# Antibody Recognition of a DUF4176 Domain Protein

The target was a DUF4176 domain-containing protein from *Aggregatibacter kilianii*; the binder was an antibody Fv, its heavy chain marked H: and its light chain L:. Residues are numbered sequentially along each chain. Structures and binding effects alike were computed by a model, not measured.

Target sequence: MLPLGSVVRLKDSIENAKLLIIARLVVVERDGVEGYFEYAACPHAIGANEKVFFYFNEEDILHIYFKGYVDEIELELNQLHEDTIRKTKLPRLKIRK

Starting binder sequence: VH: QVQLVQSGAEVKKPGSSVKVSCKASGGTSSNIDISWVRQAPGQGLEWMGWINADDGKINYAQKFQGRVIITADESSNTAYMELNSLKSEDTAVYYCAKERDYYDSGGYSSSGQGFAIWGQGTMVTVSS VL: DIVLTQTPLSLPVSLGDQASISCRSSQSLLHQSIPTWRHWYLQKPGQSPKLLIYKTSKRASGVPDRFSGSGSGTDFTLKISRVEAEDLGVYFCSQEDMTGTTTFGAGTKLELK

Modelled complex:
């Protein structure tokens, strides 16, 4: 998984918006279905001020502009998150077009 | 409504093993998704692990890793918990418990619902 | 590891009183990175535990509306607006994470003065 603070663009972005990844393993309820997305992001230029969040998965990423900070804690988090995905009973949600 | 019925009380010697059964009945779901929780006399609740027979996933509490074996038999709708190398500290009531299945238009989930369904408990006494 | 601290451990009441039980989750920075859910259970003497509140504030089936749950961050609370005799017993908070791993608090005994 990409680190928090990574800046990406999605495959179907109309405006080529740059998104700042601010959360991972996000549980969402959509149309009565509870599941998870691998990432949540806000617009890079605005940050979280407007509380506009985009949910997506690795497969939705077209381009990585910046890879966030990586240290020993981030390596442990990656292992924990992979373990969590393997063990969870929650379905992985897909973006809608 | 699903009901969980457990095997009867057992008395065991230190160093031996115990295998407790938990039979699910009375519901329309055939999915075995069972957690095990124990309670020593006068003490609190302690989660031991879970099994989901549909996908074969198992998760053990770190404290019991290497001593507990959780299995399921889908043909009989029965889950089992086996605890090895018993000590006097393992004297407790052992419960099986199930989260309510979450069904809607897009899928199934049994996480985050809490243990809505409990077995009656099985007293295991470990004495020399 | 995750620790749930319940306060108080013993809560003497008179029938008709309000009751409030608190639970605080203490967990590592790593464990804070995965989704969690918080629940409340009641265990009456000689009985199995019974789910009262799930996902912080949702009442389980058949639970009277005098029971309410709330919480933010690491703190969550169970309130009983008017204690009845059938509410006596031990209350456990719990936290479940996205892997299904569950931790219980030590319990709060709700008892008559």
């Amino acid at each position: 998984m990409l680190p928090l603070g990574s800046v990406v663009r999605l495959k179907d972005s109309i405006e080529n918006a740059k998104l700042l990844i601010i959360a991972r393993l996000v549980v969402v309820e959509r149309d009565g279905v509870e599941g998870y997305f691998e990432y949540a992001a806000c617009p890079h230029a605005i940050g979280a001020n407007e509380k506009v969040f985009f949910y997506f998965n690795e497969e939705d990423i077209l381009h990585i502009y910046f890879k966030g900070y990586v240290d020993e804690i981030e390596l442990e988090l990656n292992q924990l998150h992979e373990d969590t995905i393997r063990k969870t009973k929650l379905p992985r949600l897909k973006i809608r077009k | 409504q699903v009901q969980l019925v457990q095997s009867g009380a057992e008395v065991k010697k230190p160093g031996s093993s115990v295998k407790v059964s938990c039979k699910a009945s009375g519901g329309t779901s055939s999915n075995i998704d069972i957690s095990w929780v124990r309670q020593a006399p006068g003490q609190g609740l302690e989660w031991m692990g879970w099994i989901n027979a549909d996908d074969g996933k198992i998760n053990y509490a770190q404290k019991f890793q290497g001593r507990v074996i959780i299995t399921a038999d889908e043909s009989s709708n029965t889950a089992y918990m086996e605890l090895n190398s018993l000590k006097s500290e393992d004297t407790a009531v052992y419960y099986c418990a199930k989260e309510r299945d979450y069904y809607d238009s897009g899928g199934y989930s049994s996480s985050g619902q809490g243990f809505a369904i409990w077995g009656q408990g099985t007293m295991v006494t470990v004495s020399s | 590891d995750i620790v749930l601290t319940q306060t108080p451990l013993s809560l003497p009441v008179s029938l008709g009183d309000q009751a409030s039980i608190s639970c605080r989750s203490s967990q590592s920075l790593l464990h804070q990175s995965i989704p969690t859910w918080r629940h409340w259970y009641l265990q009456k003497p000689g009985q199995s535990p019974k789910l009262l509140i799930y996902k912080t504030s949702k009442r389980a089936s058949g639970v009277p509306d005098r029971f309410s749950g709330s919480g933010s961050g690491t703190d969550f609370t169970l309130k009983i607006s008017r204690v009845e005799a059938e509410d006596l017993g031990v209350y456990f908070c719990s936290q479940e994470d996205m892997t299904g791993t569950t931790t219980f608090g030590a319990g709060t005994k709700l008892e008559l003065k």

The starting design sat across a helix, neighbouring strands and the loop T88 to L93 of the target. The heavy chain covered the loop: H:D33 formed a salt bridge with target K89, H:W50 lay against the same lysine, and the side chain of H:K57 hydrogen-bonded to the backbone of R86 and T88. The light chain held the helix and strands. L:L30 packed on E76 and L77, L:S33 hydrogen-bonded to H81, L:K55 paired with E34, and L:M98 sat among L25, Y36, T84 and T88.

## H:D104Y/S109Y

Both mutations lay in CDR-H3. In the parent, H:D104 packed on target V33, while H:S109 only grazed K89 and L90. Under the double mutant, interaction with the target was predicted to be favoured, and it became the new parent. H:Y104 reached V33, P91 and L93, and H:Y109 packed on L90 and P91. The likely reason is that two aromatic rings covered more of this largely nonpolar loop than a small acid and a serine could; their separate shares are unknown.

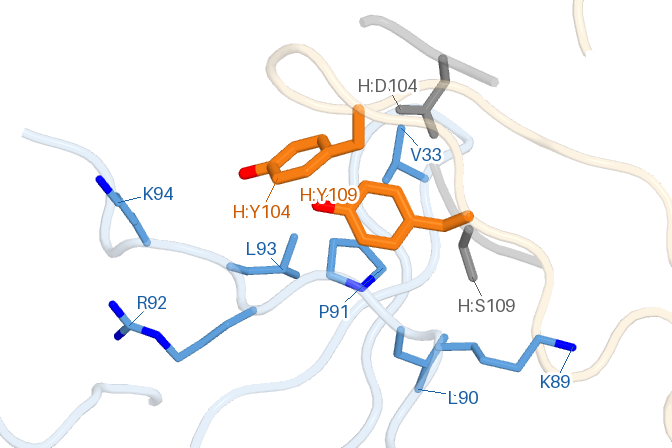
H:D104Y and H:S109Y, with old side chains in gray, new ones in orange and target residues in blue, including V33, L90, P91 and L93. These views use one predicted model apiece and draw its polar contacts as dashes; some don't hold up in repeat predictions, and the text doesn't count them.

## L:M98Y

L:M98, in CDR-L3, packed on target L25, Y36, T84 and T88, and its backbone hydrogen-bonded to T88. With tyrosine there, the target was predicted to be held much more weakly, and the parent was kept. The model placed Y98 without confidence, so its contacts cannot be read. Perhaps the bulkier, more rigid ring did not fit a site that flexible methionine filled.

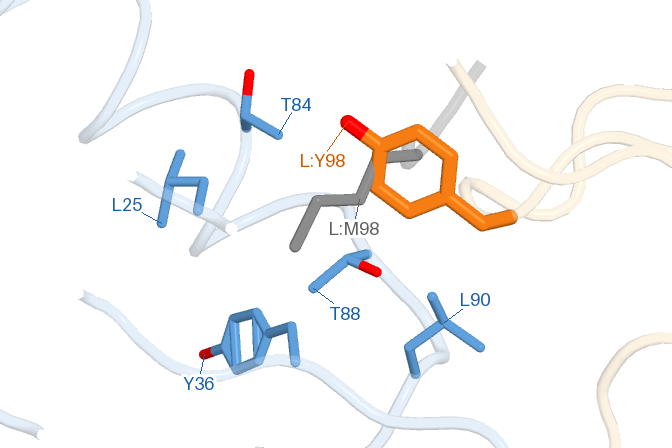
L:M98Y beside target residues L25, Y36, T84, T88 and L90.

## H:S111I

H:S111, in CDR-H3, packed on target K89 and L90. With isoleucine introduced, what the model showed was steady binding, about equal to the parent, which was retained. I111 touched the same two residues. Nearby, the side chain of H:Y102 exchanged a hydrogen bond to the backbone of E34 for one to G32. The extra greasy bulk apparently found no new surface to cover.

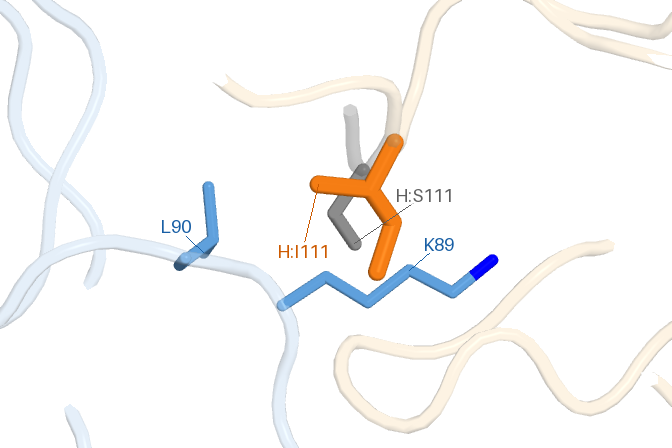
H:S111I beside target residues K89 and L90.

## H:Y109D

The parent's H:Y109 packed on target L90 and P91. Under the aspartate mutant, interaction was predicted to be disfavoured, and the parent stood. D109 lost both contacts and came close to E34, a residue of like charge. H:Y102 also lost its contacts with E34 and P91. The probable cause was the missing aromatic surface, made worse by repulsion between the two acids.

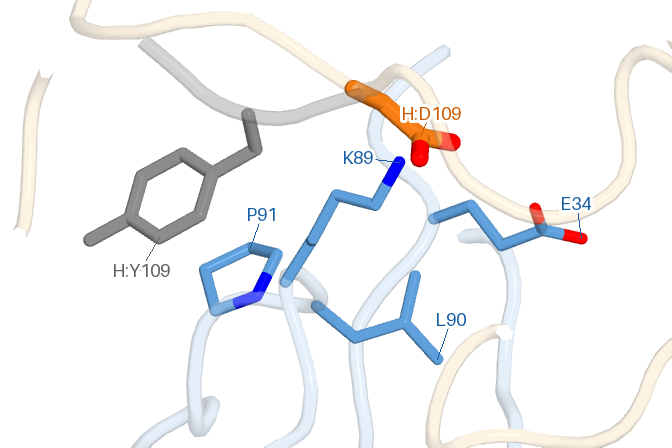
H:Y109D beside target residues E34, K89, L90 and P91.

## L:T99D

L:T99, in CDR-L3, packed on target T84 and K87. With aspartate in its place, the target was predicted to be held more weakly, so the parent was unchanged. D99 touched the same two residues, and an acid near K87 might have been expected to help. The local contacts therefore do not explain the loss, although H:Y102 and H:Y104 gave up some of theirs across the interface.

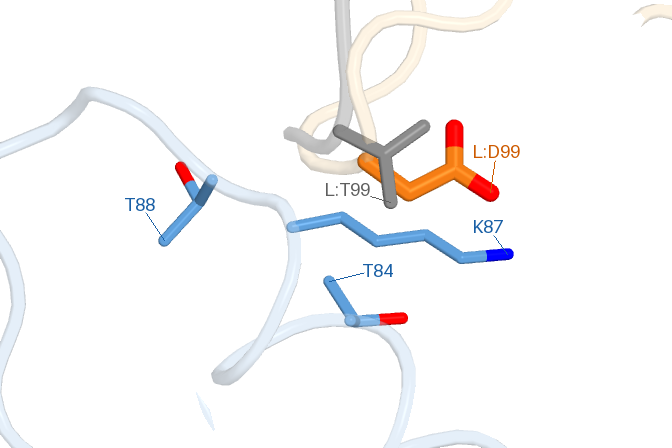
L:T99D beside target residues T84, K87 and T88.

## L:P35K

L:P35, in CDR-L1, packed on target L25 and V27. With lysine introduced, tighter binding was predicted, and this mutant became the parent. K35 kept V27 but left L25; L:M98 gained V27, while L:I34 and L:W37 each dropped a contact. The contacts do not explain the gain. They show only that a long, charged side chain could be accommodated beside V27.

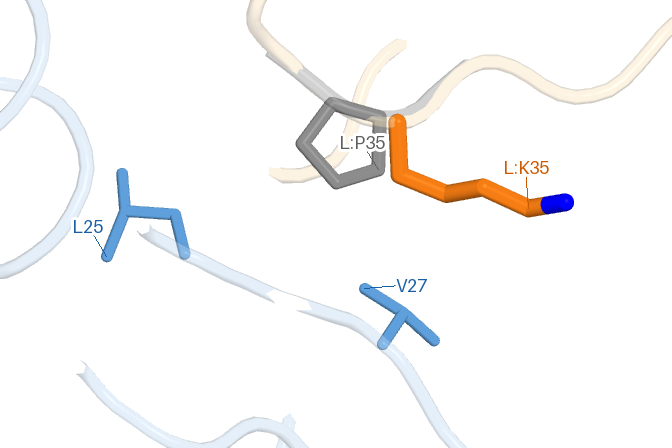
L:P35K beside target residues L25 and V27.

## H:Y104R/L:S33Q

H:Y104 packed on target V33 and P91, and L:S33 hydrogen-bonded to H81. Under the double mutant, interaction was predicted to be disfavoured, and the parent was kept. R104 held V33 and touched G32 but lost P91; Q33 packed on L77 without the bond to H81. Losing an aromatic ring and a polar contact may both have contributed, but the pair does not separate them.

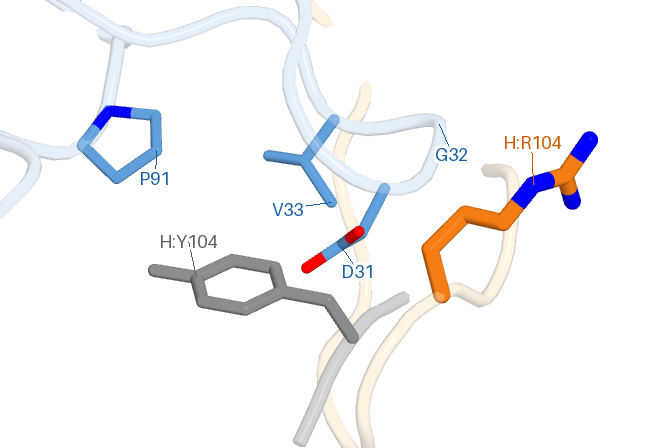
H:Y104R beside target residues D31, G32, V33 and P91.

## H:N59L/Y109V

H:N59, in CDR-H2, only brushed target K87, while H:Y109 packed on L90 and P91. With both mutations, the target was predicted to be held more weakly, and the parent remained. L59 settled against K87, but V109 kept only P91. Valine's smaller, non-aromatic side chain probably covered too little of the loop, though the effect of L59 was not isolated.

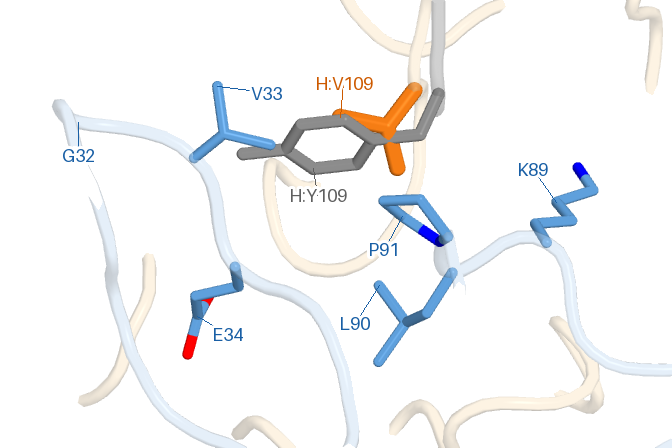
H:Y109V beside target residues G32, V33, E34, K89, L90 and P91.

## L:L30G/S33Q

Both positions lay in CDR-L1. L:L30 packed on target E76 and L77; L:S33 hydrogen-bonded to H81. With the two mutations introduced, looser binding was predicted, and the parent carried on. G30 only skimmed L80, and Q33 made no more than fleeting contacts, although neighbouring L:L29 moved onto L77. Removing leucine's side chain probably cost nonpolar cover, but glutamine may share the blame.

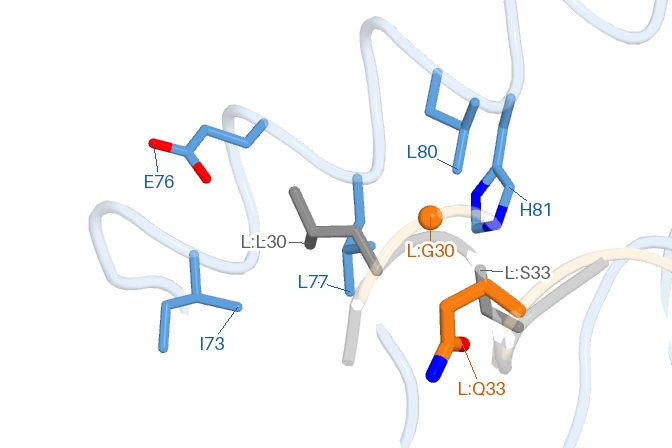
L:L30G and L:S33Q beside target residues I73, E76, L77, L80 and H81.

## H:Y109G

H:Y109 again packed on target L90 and P91. Under the glycine mutant, interaction was predicted to be disfavoured, and the parent was kept. G109 made no lasting contact with the target. As the only mutation here, it suggests that the tyrosine side chain itself was useful.

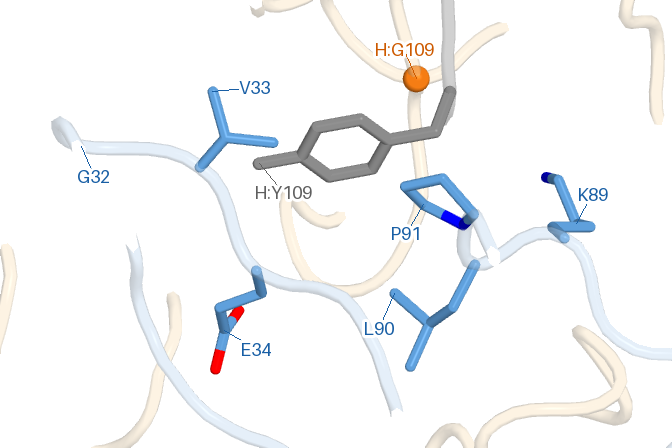
H:Y109G beside target residues G32, V33, E34, K89, L90 and P91.

## L:S33T

L:S33 hydrogen-bonded to target H81. With threonine there, the target was predicted to be held about equally tightly, and the parent was not replaced. T33 kept the bond and added packing on L77. Threonine retains serine's hydroxyl, which probably explains why the change was tolerated.

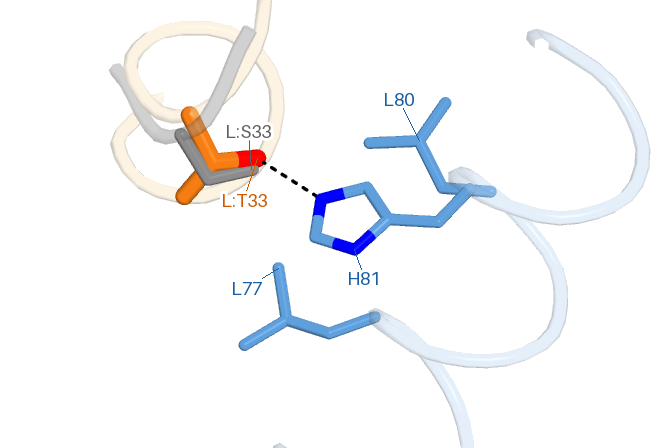
L:S33T beside target residues L77, L80 and H81.

## H:D33T/L:S33I

H:D33, in CDR-H1, formed a salt bridge with target K89; L:S33 hydrogen-bonded to H81. With both mutations introduced, looser binding was predicted, and the parent stayed. T33 on the heavy chain scarcely met K89. I33 on the light chain packed on L77, L80 and H81 but could not hydrogen-bond through its side chain. Loss of the charge pair is a plausible cause, though not an isolated one.

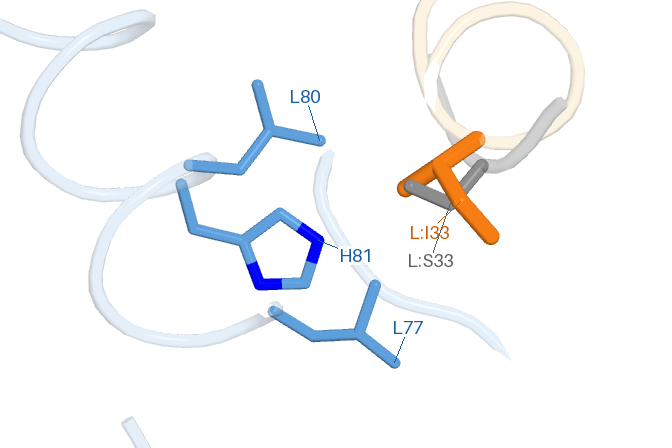
L:S33I beside target residues L77, L80 and H81.

## L:L30Y/W37I

L:L30 packed on target E76 and L77, while L:W37, also in CDR-L1, hydrogen-bonded to E34 and packed on L90. Under the double mutant, interaction was predicted to be strongly disfavoured, and the parent held. Y30 moved to L80 and H81 and hydrogen-bonded to T84, but I37 made no stable contact. Isoleucine has neither tryptophan's broad ring nor its polar group, a likely part of the loss.

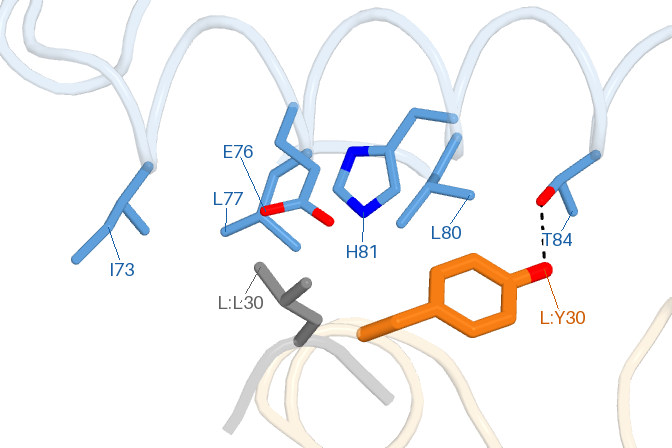
L:L30Y beside target residues I73, E76, L77, L80, H81 and T84.

## H:N59M/L:S33R

H:N59 brushed target K87, and L:S33 hydrogen-bonded to H81. With both mutations, the target was predicted to be held more weakly, and the parent was unchanged. M59 packed on K87; R33 packed on L77 and met H81 through a backbone hydrogen bond. Contacts were gained overall, so they do not explain the result.

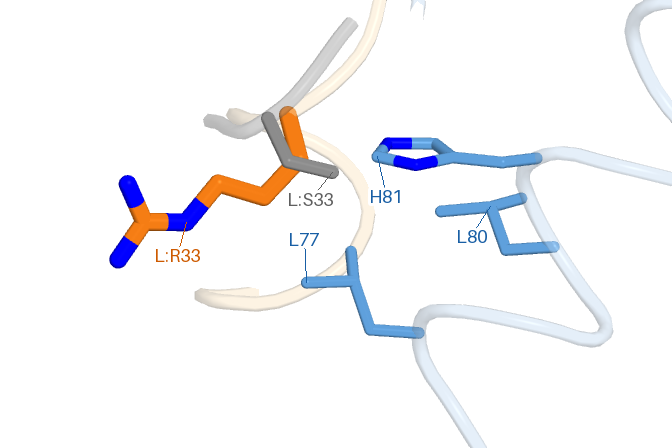
L:S33R beside target residues L77, L80 and H81.

## H:K57Q/Y104L

H:K57, in CDR-H2, packed on target R86 and K87, and its side chain hydrogen-bonded to the backbone of T88; H:Y104 packed on V33 and P91. With both mutations introduced, looser binding was predicted, and the parent was kept. Q57 retained only a hydrogen bond to the backbone of R86, and L104 only P91. Both replacements were shorter and covered less, which may explain the loss jointly.

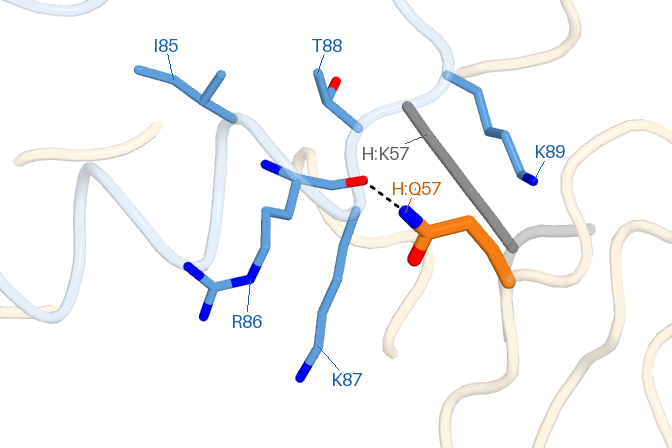
H:K57Q beside target residues I85, R86, K87, T88 and K89.

## H:E99D/G112Y

Neither H:E99 nor H:G112, both in CDR-H3, had a steady contact with the target. Under the double mutant, interaction was predicted to be favoured, and it became the parent. D99 still made no contact. Y112 packed on K89 and L90, and its side chain hydrogen-bonded to the backbone of K89; H:S110 joined K89 through a backbone pair, while H:S111 let go. The new aromatic surface is the likelier source of the gain, though the mutations were not separated.

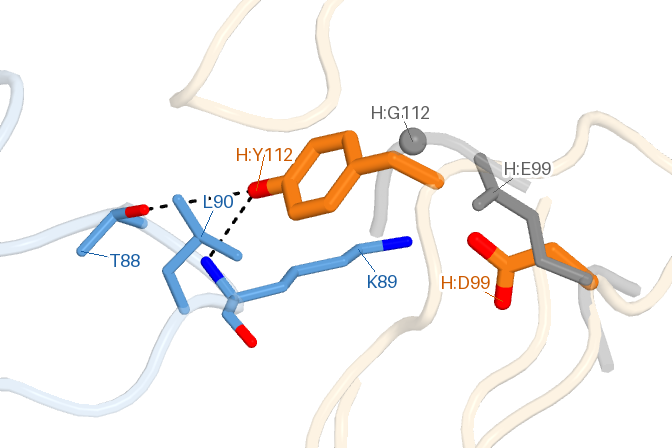
H:E99D and H:G112Y beside target residues T88, K89 and L90.

## The final design

This last mutant was the best overall, and was predicted to bind far better than the starting design. It carried H:E99D, H:D104Y, H:S109Y, H:G112Y and L:P35K.

Final binder sequence: VH: QVQLVQSGAEVKKPGSSVKVSCKASGGTSSNIDISWVRQAPGQGLEWMGWINADDGKINYAQKFQGRVIITADESSNTAYMELNSLKSEDTAVYYCAKDRDYYYSGGYYSSYQGFAIWGQGTMVTVSS VL: DIVLTQTPLSLPVSLGDQASISCRSSQSLLHQSIKTWRHWYLQKPGQSPKLLIYKTSKRASGVPDRFSGSGSGTDFTLKISRVEAEDLGVYFCSQEDMTGTTTFGAGTKLELK

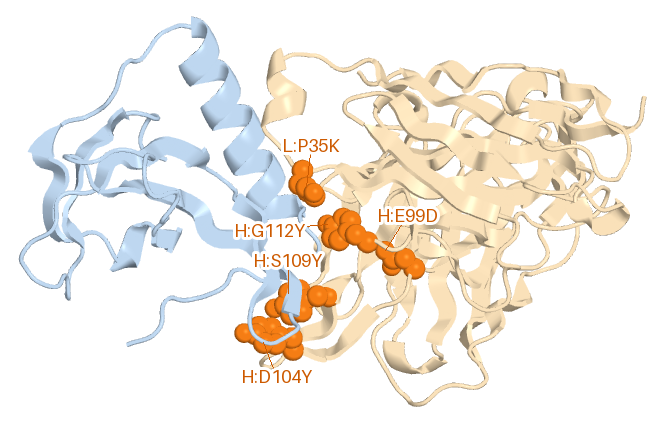
The whole final complex, with the target in pale blue, the binder in pale orange and the changed side chains as orange spheres.

## What this target wants from a binder

The predictions favor aromatic side chains from CDR-H3 over the target's K89 to L93 loop. The case is clearest at H:109, where tyrosine outranked aspartate and glycine in single mutants, and valine in a pair. Tyrosine at H:104 and H:112 fits the same pattern, but those positions were tested only in company. At H:111, serine and isoleucine were interchangeable.

Around the loop's basic residues, the model favors keeping an acid at H:33 to pair with K89 and a long, basic side chain at H:57; each was replaced only within a losing pair. Filling H:59 with a greasy residue added contact with K87 but appeared only in losing pairs.

On the light chain, L:98 favors methionine over tyrosine, and L:99 favors threonine over aspartate. A small hydroxyl side chain suits L:33 beside H81: threonine matched serine, whereas glutamine, isoleucine and arginine appeared only in losing pairs. Leucine at L:30 and tryptophan at L:37 are best kept, though their effects were never separated. Lysine at L:35 was favored for reasons the contacts leave open. The things to avoid are an acid facing E34, lost aromatic cover on the loop, and the assumption that more contacts must mean stronger predicted binding.